Researcher: The target is a DUF488 domain-containing protein from Dictyobacter: MSDVLATPAGTFLYPIGYAAPGSENLVLSLMYSYPQALLLDVRLRARSRWFPAWNRRALEARWGTRYIHEPRFGNVNYQYPRRPIELADPDAVVPWAASLLQQGYHLLVLCACKDYLRCHRKVVVERIYQRCLEGVHDASNRTD

The starting design is an 82-residue minibinder: ASEEERKRKKQMYKQLLAMIIIIIAMIISLKKQIKKAIKLAKKAKGKKKKRIKIIIKILKKQLKQLLKTLKTLLKMMVKLLQ

Where do they meet?

Modeller: The binder's first helix lies across the target's strand residues Ala6, Phe12 and Tyr14 and nearby Val4, Leu30 and Tyr34. Its second helix meets the target's Pro8 loop and the helix carrying Leu133, Val136 and His137. All structures and binding effects here are model predictions, and experiments might show otherwise.

Researcher: What do the binder replacements A25L and I55L do? Ala25 touches the target's Val4, and Ile55 its Leu133.

Modeller: The modelled interaction gets stronger, so this candidate becomes the reference, the design to beat. Leu25 stays against Val4, while Leu55 extends to the target's Pro8, Val136 and His137. Fuller hydrophobic packing probably helps, though either replacement could be responsible.

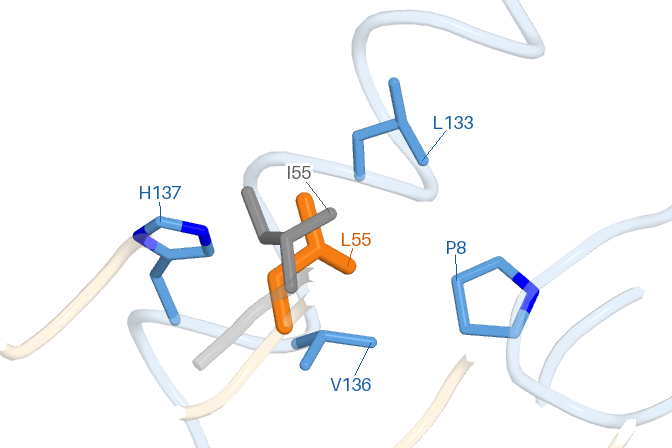
I55L beside target Pro8, Leu133, Val136 and His137, with old side chains gray, new ones orange and target residues blue. The close-ups each come from a single predicted structure, whose polar contacts are dashed; the description keeps to bonds found in a majority of the models.

Researcher: And Q15V? Gln15 only grazes the target's Tyr32 and Ser33.

Modeller: It is predicted to improve binding and joins the reference. Val15 rests against both, and the binder's Gln11 now meets Tyr32. A compact, branched hydrophobe seems to suit this patch better than a flexible amide.

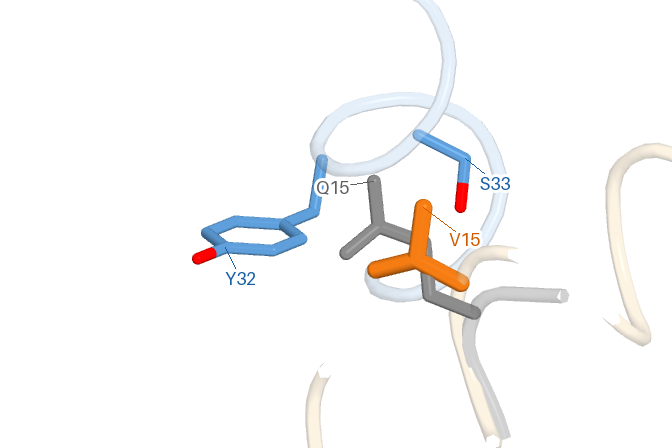
Q15V with target Tyr32 and Ser33.

Researcher: Take M19K with I22M. Met19 touches the target's Tyr34 and hydrogen-bonds to it through the backbone; Ile22 sits among its Phe12, Tyr14, Leu30 and Tyr34.

Modeller: This is a better predicted binder, and both replacements carry forward. Lys19 keeps the Tyr34 contact without the hydrogen bond. Met22 retains isoleucine's partners and adds the target's Val4. Its flexible chain may fill this hydrophobic patch better, but the two effects cannot be separated.

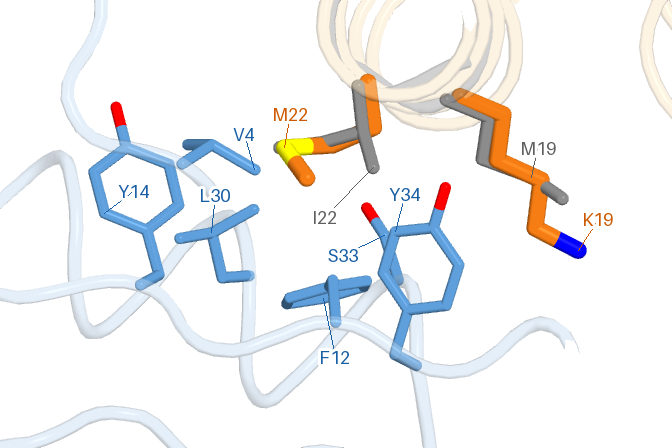
I22M and M19K with target Val4, Phe12, Tyr14, Leu30, Ser33 and Tyr34.

Researcher: What about L30Y and Q62N? The binder's Leu30 touches target Ala6, while Gln62 lies against target Pro8 and hydrogen-bonds to its backbone.

Modeller: Predicted binding is about the same, so the reference stays. Tyr30 adds packing and a backbone hydrogen bond at target Thr7; Asn62 keeps its bond but loses its packing. Hydrogen bonds appear elsewhere, while the binder's Met22 and Met26 lose contacts, so gains and losses may cancel.

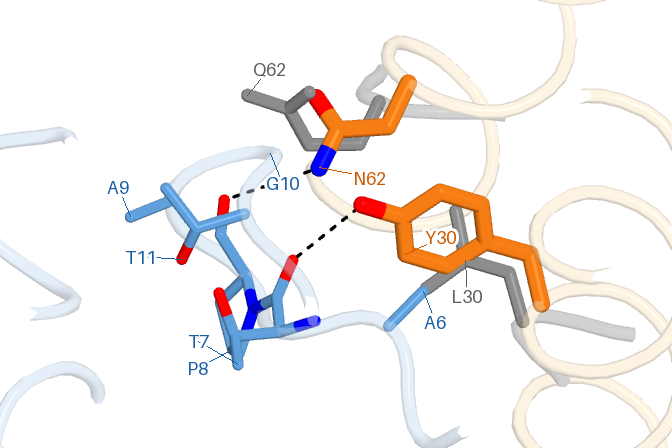
L30Y and Q62N along target Ala6 to Thr11.

Researcher: Suppose L30Y comes with L59F, where leucine touches the target's Pro8?

Modeller: The modelled interaction hardly changes. Tyr30 again bonds to target Thr7, and Phe59 adds target Leu133, which the binder's Gln33 no longer touches. The larger rings seem merely to redistribute packing.

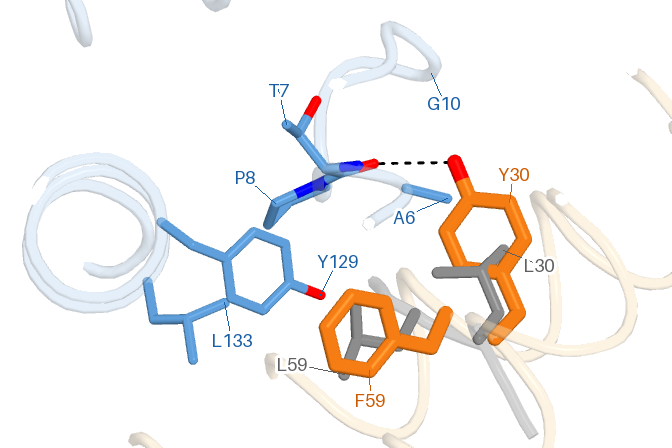
L30Y and L59F near target Ala6, Thr7, Pro8 and Leu133.

Researcher: And L30Y with I28Y? Ile28 has no lasting contact with the target.

Modeller: Expected binding stays level. Tyr28 reaches the target's Met1 and Ser2, and Tyr30 its Thr7, but the binder's Met26 and Gln33 lose contacts. Touching a probably mobile chain end may be worth little.

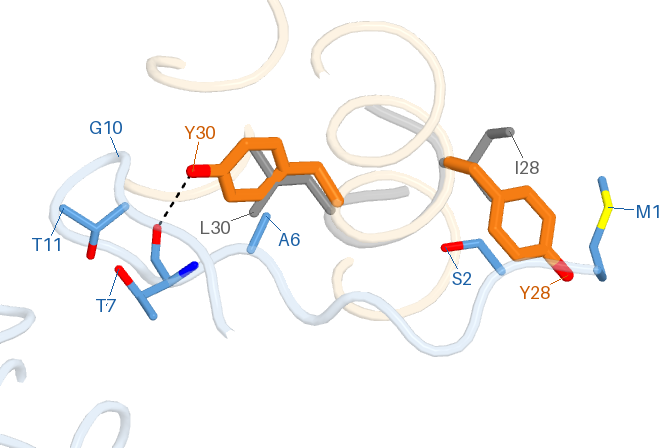
L30Y and I28Y near target Met1, Ser2, Ala6 and Thr7.

Researcher: What does M26S do? Met26 lies against the target's Ala6, Gly10, Thr11 and Phe12.

Modeller: It is predicted to impair binding severely. The candidate has no reliable placement on the target. Small, polar serine presumably leaves bare the surface that methionine's long nonpolar chain covers.

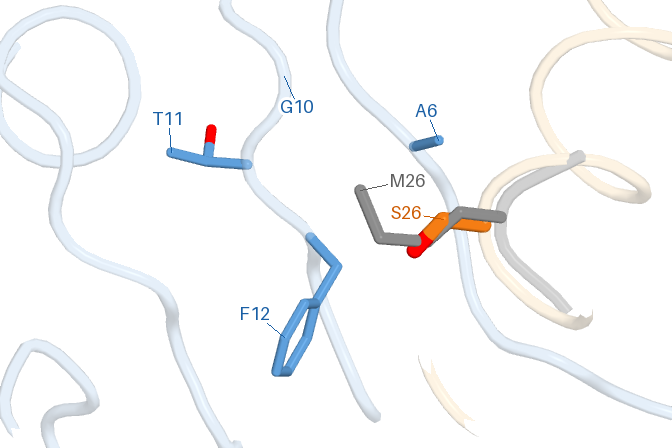
M26S overlaid on the reference pose, with target Ala6, Gly10, Thr11 and Phe12.

Researcher: And S29L? The binder's Ser29 touches target Leu5 and Ala6, hydrogen-bonding to the Ala6 backbone.

Modeller: The modelled interaction gets much weaker, and the binding arrangement becomes uncertain. Leucine has no hydroxyl for that bond and is probably too bulky so close to the strand.

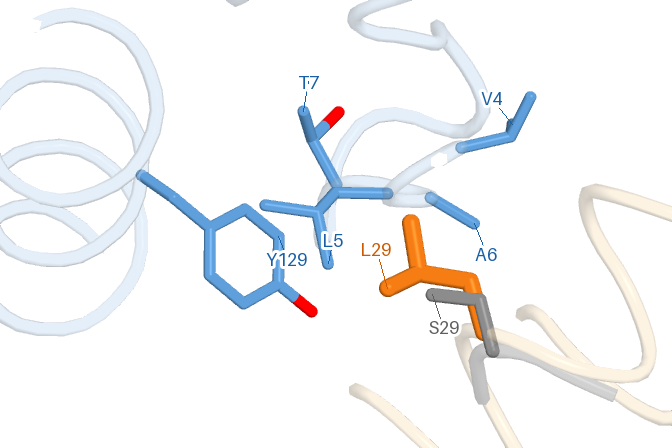
S29L overlaid on the reference pose, near target Leu5 and Ala6.

Researcher: How about L40I with Q62N? Leu40 makes no sustained target contact, and Gln62 meets the target's Pro8.

Modeller: Neither a better nor a poorer predicted binder results. Ile40 also stays clear of the target. Asn62 again keeps the Pro8 backbone bond without the packing, suggesting that a shorter amide suffices.

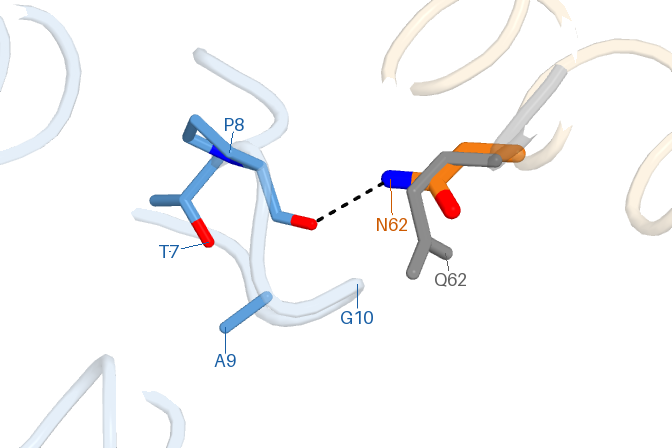
Q62N beside target Thr7, Pro8, Ala9 and Gly10.

Researcher: What of I24K with L30Y? Ile24 is off the interface, and the binder's Leu30 touches target Ala6.

Modeller: Predicted binding is essentially unchanged. Lys24 finds no partner, and Tyr30 bonds to target Thr7 while the binder's Met26 and Gln33 each lose some packing. In all these pairings, the tyrosine's hydrogen bond brings no evident net gain.

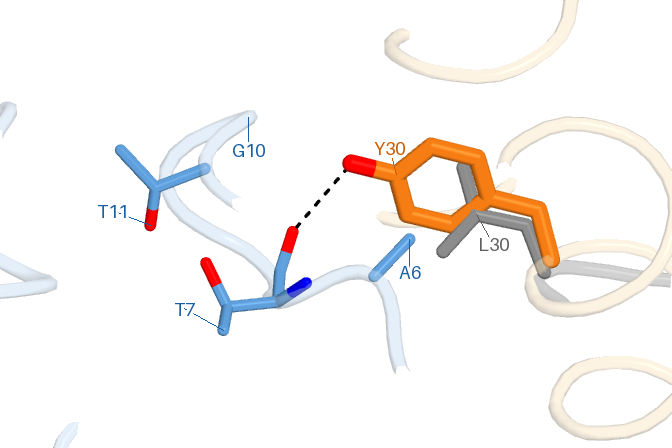
L30Y with target Ala6, Thr7, Gly10 and Thr11.

Researcher: Now combine S29L, at the serine bonded to target Ala6, with R51K. Arg51 rests against the target's His137.

Modeller: This is expected to be a far weaker binder. No dependable pose emerges. S29L does as much alone, so there is no need to blame the lysine.

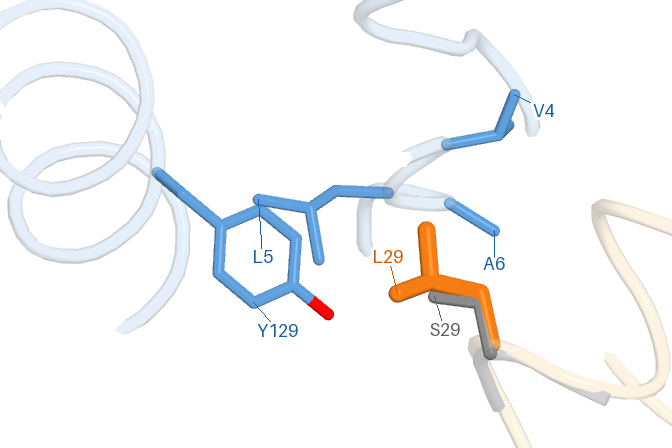
S29L overlaid on the reference pose, with target Val4, Leu5, Ala6 and Tyr129.

Researcher: What about Q11Y and Q33D? Gln11 touches the target's Tyr32, and Gln33 its Tyr129 and Leu133.

Modeller: Together they are predicted to impair binding greatly. The complex is too uncertain to read contacts from. A short, charged aspartate may suit those hydrophobic neighbours poorly, or tyrosine may crowd position 11.

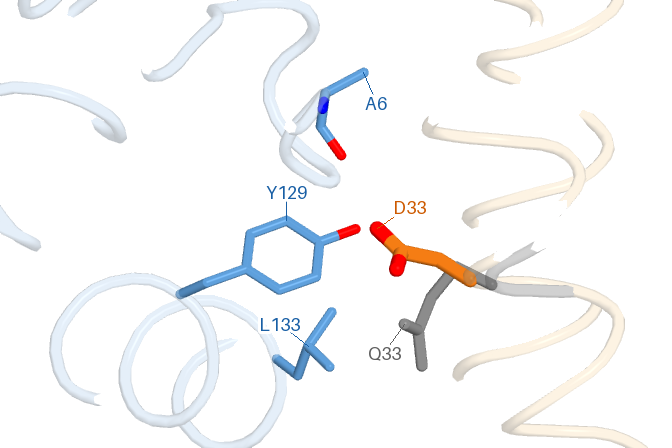
Q33D overlaid on the reference pose, with target Ala6, Tyr129 and Leu133.

Researcher: And A18T? Ala18 just brushes the target's Ser29, Ser33 and Tyr34.

Modeller: The modelled interaction holds about steady. Thr18 settles against Ser33, so there appears to be room for it but little to gain.

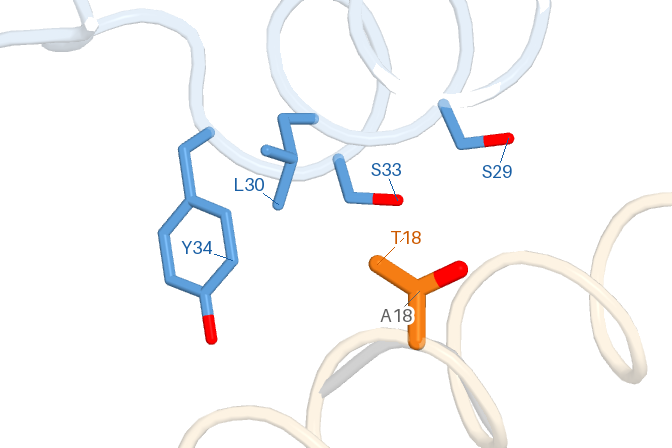
A18T with target Ser29, Leu30, Ser33 and Tyr34.

Researcher: Consider V15I with R51K. Val15 contacts the target's Tyr32 and Ser33, and Arg51 its His137.

Modeller: Expected binding matches the reference, which stays. Ile15 only skims Ser33, and the binder's Gln11 leaves Tyr32. Lys51 still lies on His137 and adds a backbone hydrogen bond to it. These conservative replacements may both be tolerated, or may offset each other.

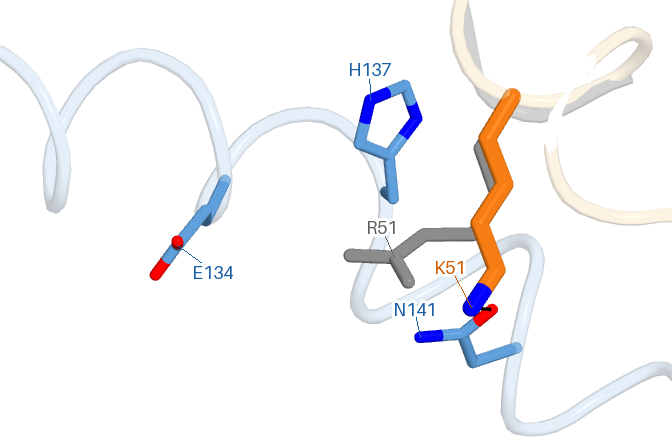
R51K with target Glu134, His137 and Asn141.

Researcher: What happens with K19N and R51N? Lys19 leans on the target's Tyr34, and Arg51 on its His137.

Modeller: That makes a much poorer predicted binder. Its position on the target is unresolved. Asparagine lacks the long chain that can lie along a ring, and each replacement removes a positive charge; either site could matter.

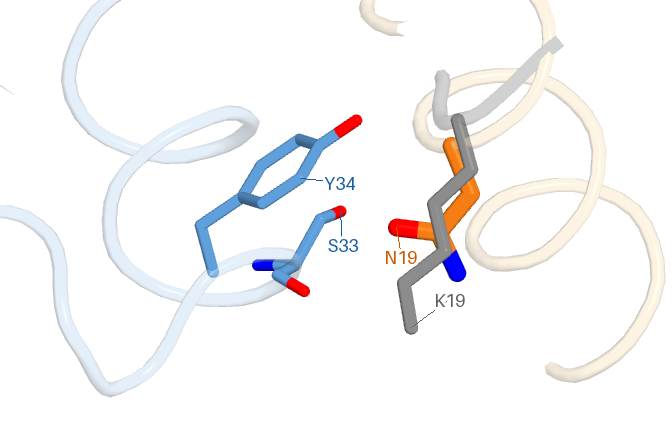
K19N overlaid on the reference pose, with target Ser33 and Tyr34.

Researcher: And V15A with L25Q? Val15 meets the target's Tyr32 and Ser33, and Leu25 its Val4.

Modeller: The modelled interaction gets weaker. Ala15 scarcely reaches Ser33, though Gln25 still touches Val4. The binder's Gln11, Lys19 and Met22 lose packing, while Lys19 gains a bond to the target's Ser33 backbone. Reduced hydrophobic surface at either position is a plausible cause.

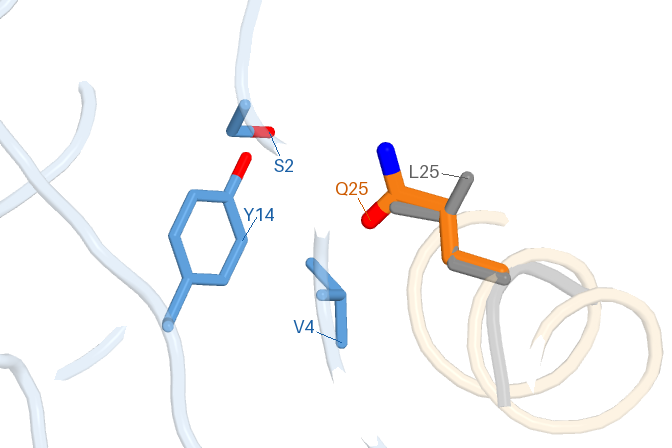
L25Q with target Ser2, Val4 and Tyr14.

Researcher: How do Q11V and M22E fare? Gln11 touches the target's Tyr32, and Met22 its Val4, Phe12, Tyr14, Leu30 and Tyr34.

Modeller: Expect a much weaker binder. No convincing pose is found. Burying glutamate's charge in that hydrophobic patch is the likelier cause, although Val11 may contribute.

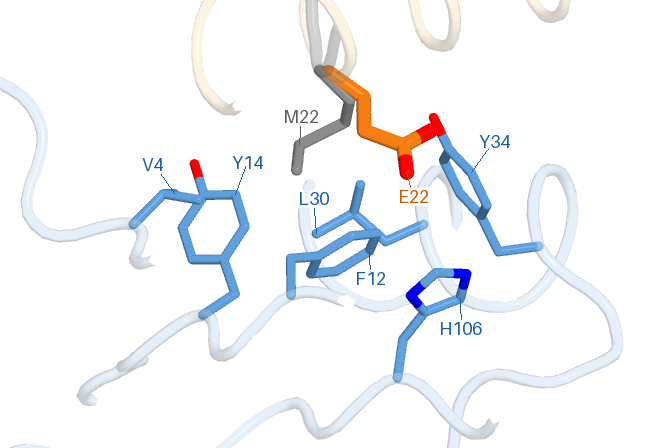
M22E overlaid on the reference pose, near target Val4, Phe12, Tyr14, Leu30 and Tyr34.

Researcher: And V15S with R51Q, at the residues touching the target's Tyr32 and Ser33, and its His137, respectively?

Modeller: The pair is predicted to impair binding. Gln51 still touches His137, but Ser15 loses steady contact, and the binder's Gln11, Lys19 and Met26 shed packing. As with alanine, a small residue at 15 may loosen this end, though losing arginine's charge could also count.

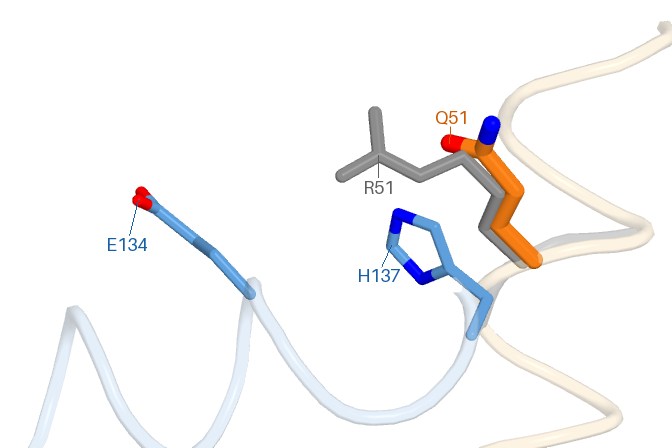
R51Q with target Glu134 and His137.

Researcher: Which design is best overall?

Modeller: The reference carrying Q15V, M19K, I22M, A25L and I55L, a far better predicted binder than the start, with a confidently modelled interface: ASEEERKRKKQMYKVLLAKIIMIILMIISLKKQIKKAIKLAKKAKGKKKKRIKILIKILKKQLKQLLKTLKTLLKMMVKLLQ

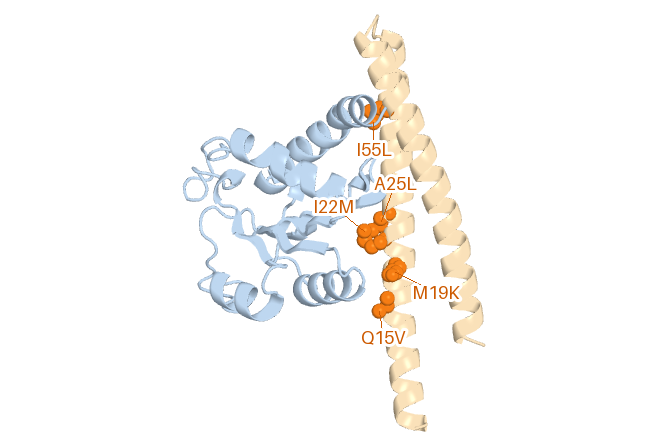
The whole final complex, with the target pale blue, the binder pale orange and side chains differing from the start as orange spheres.

Researcher: So what does this target want from a binder?

Modeller: The predictions favor a hydrophobic stripe on the first helix: methionines at 22 and 26 around the target's Phe12, leucine at 25 against its Val4, and a branched hydrophobe at 15 by its Tyr32 and Ser33. They favor a small hydrogen-bonding serine at 29, beside the target's Ala6 backbone. The best design also has glutamines at 11 and 33, long side chains at 19 and 51 against the target's Tyr34 and His137, aliphatic residues at 55, 58 and 59 around its Pro8, Leu133 and Val136, and an amide at 62 for its Pro8 backbone.

The clearest things to avoid are serine at 26 and leucine at 29. Evidence from paired replacements also argues against acidic residues at 22 or 33, very small ones at 15, and shortening both 19 and 51. Added aromatic rings at 28, 30 or 59 make new contacts without a predicted benefit.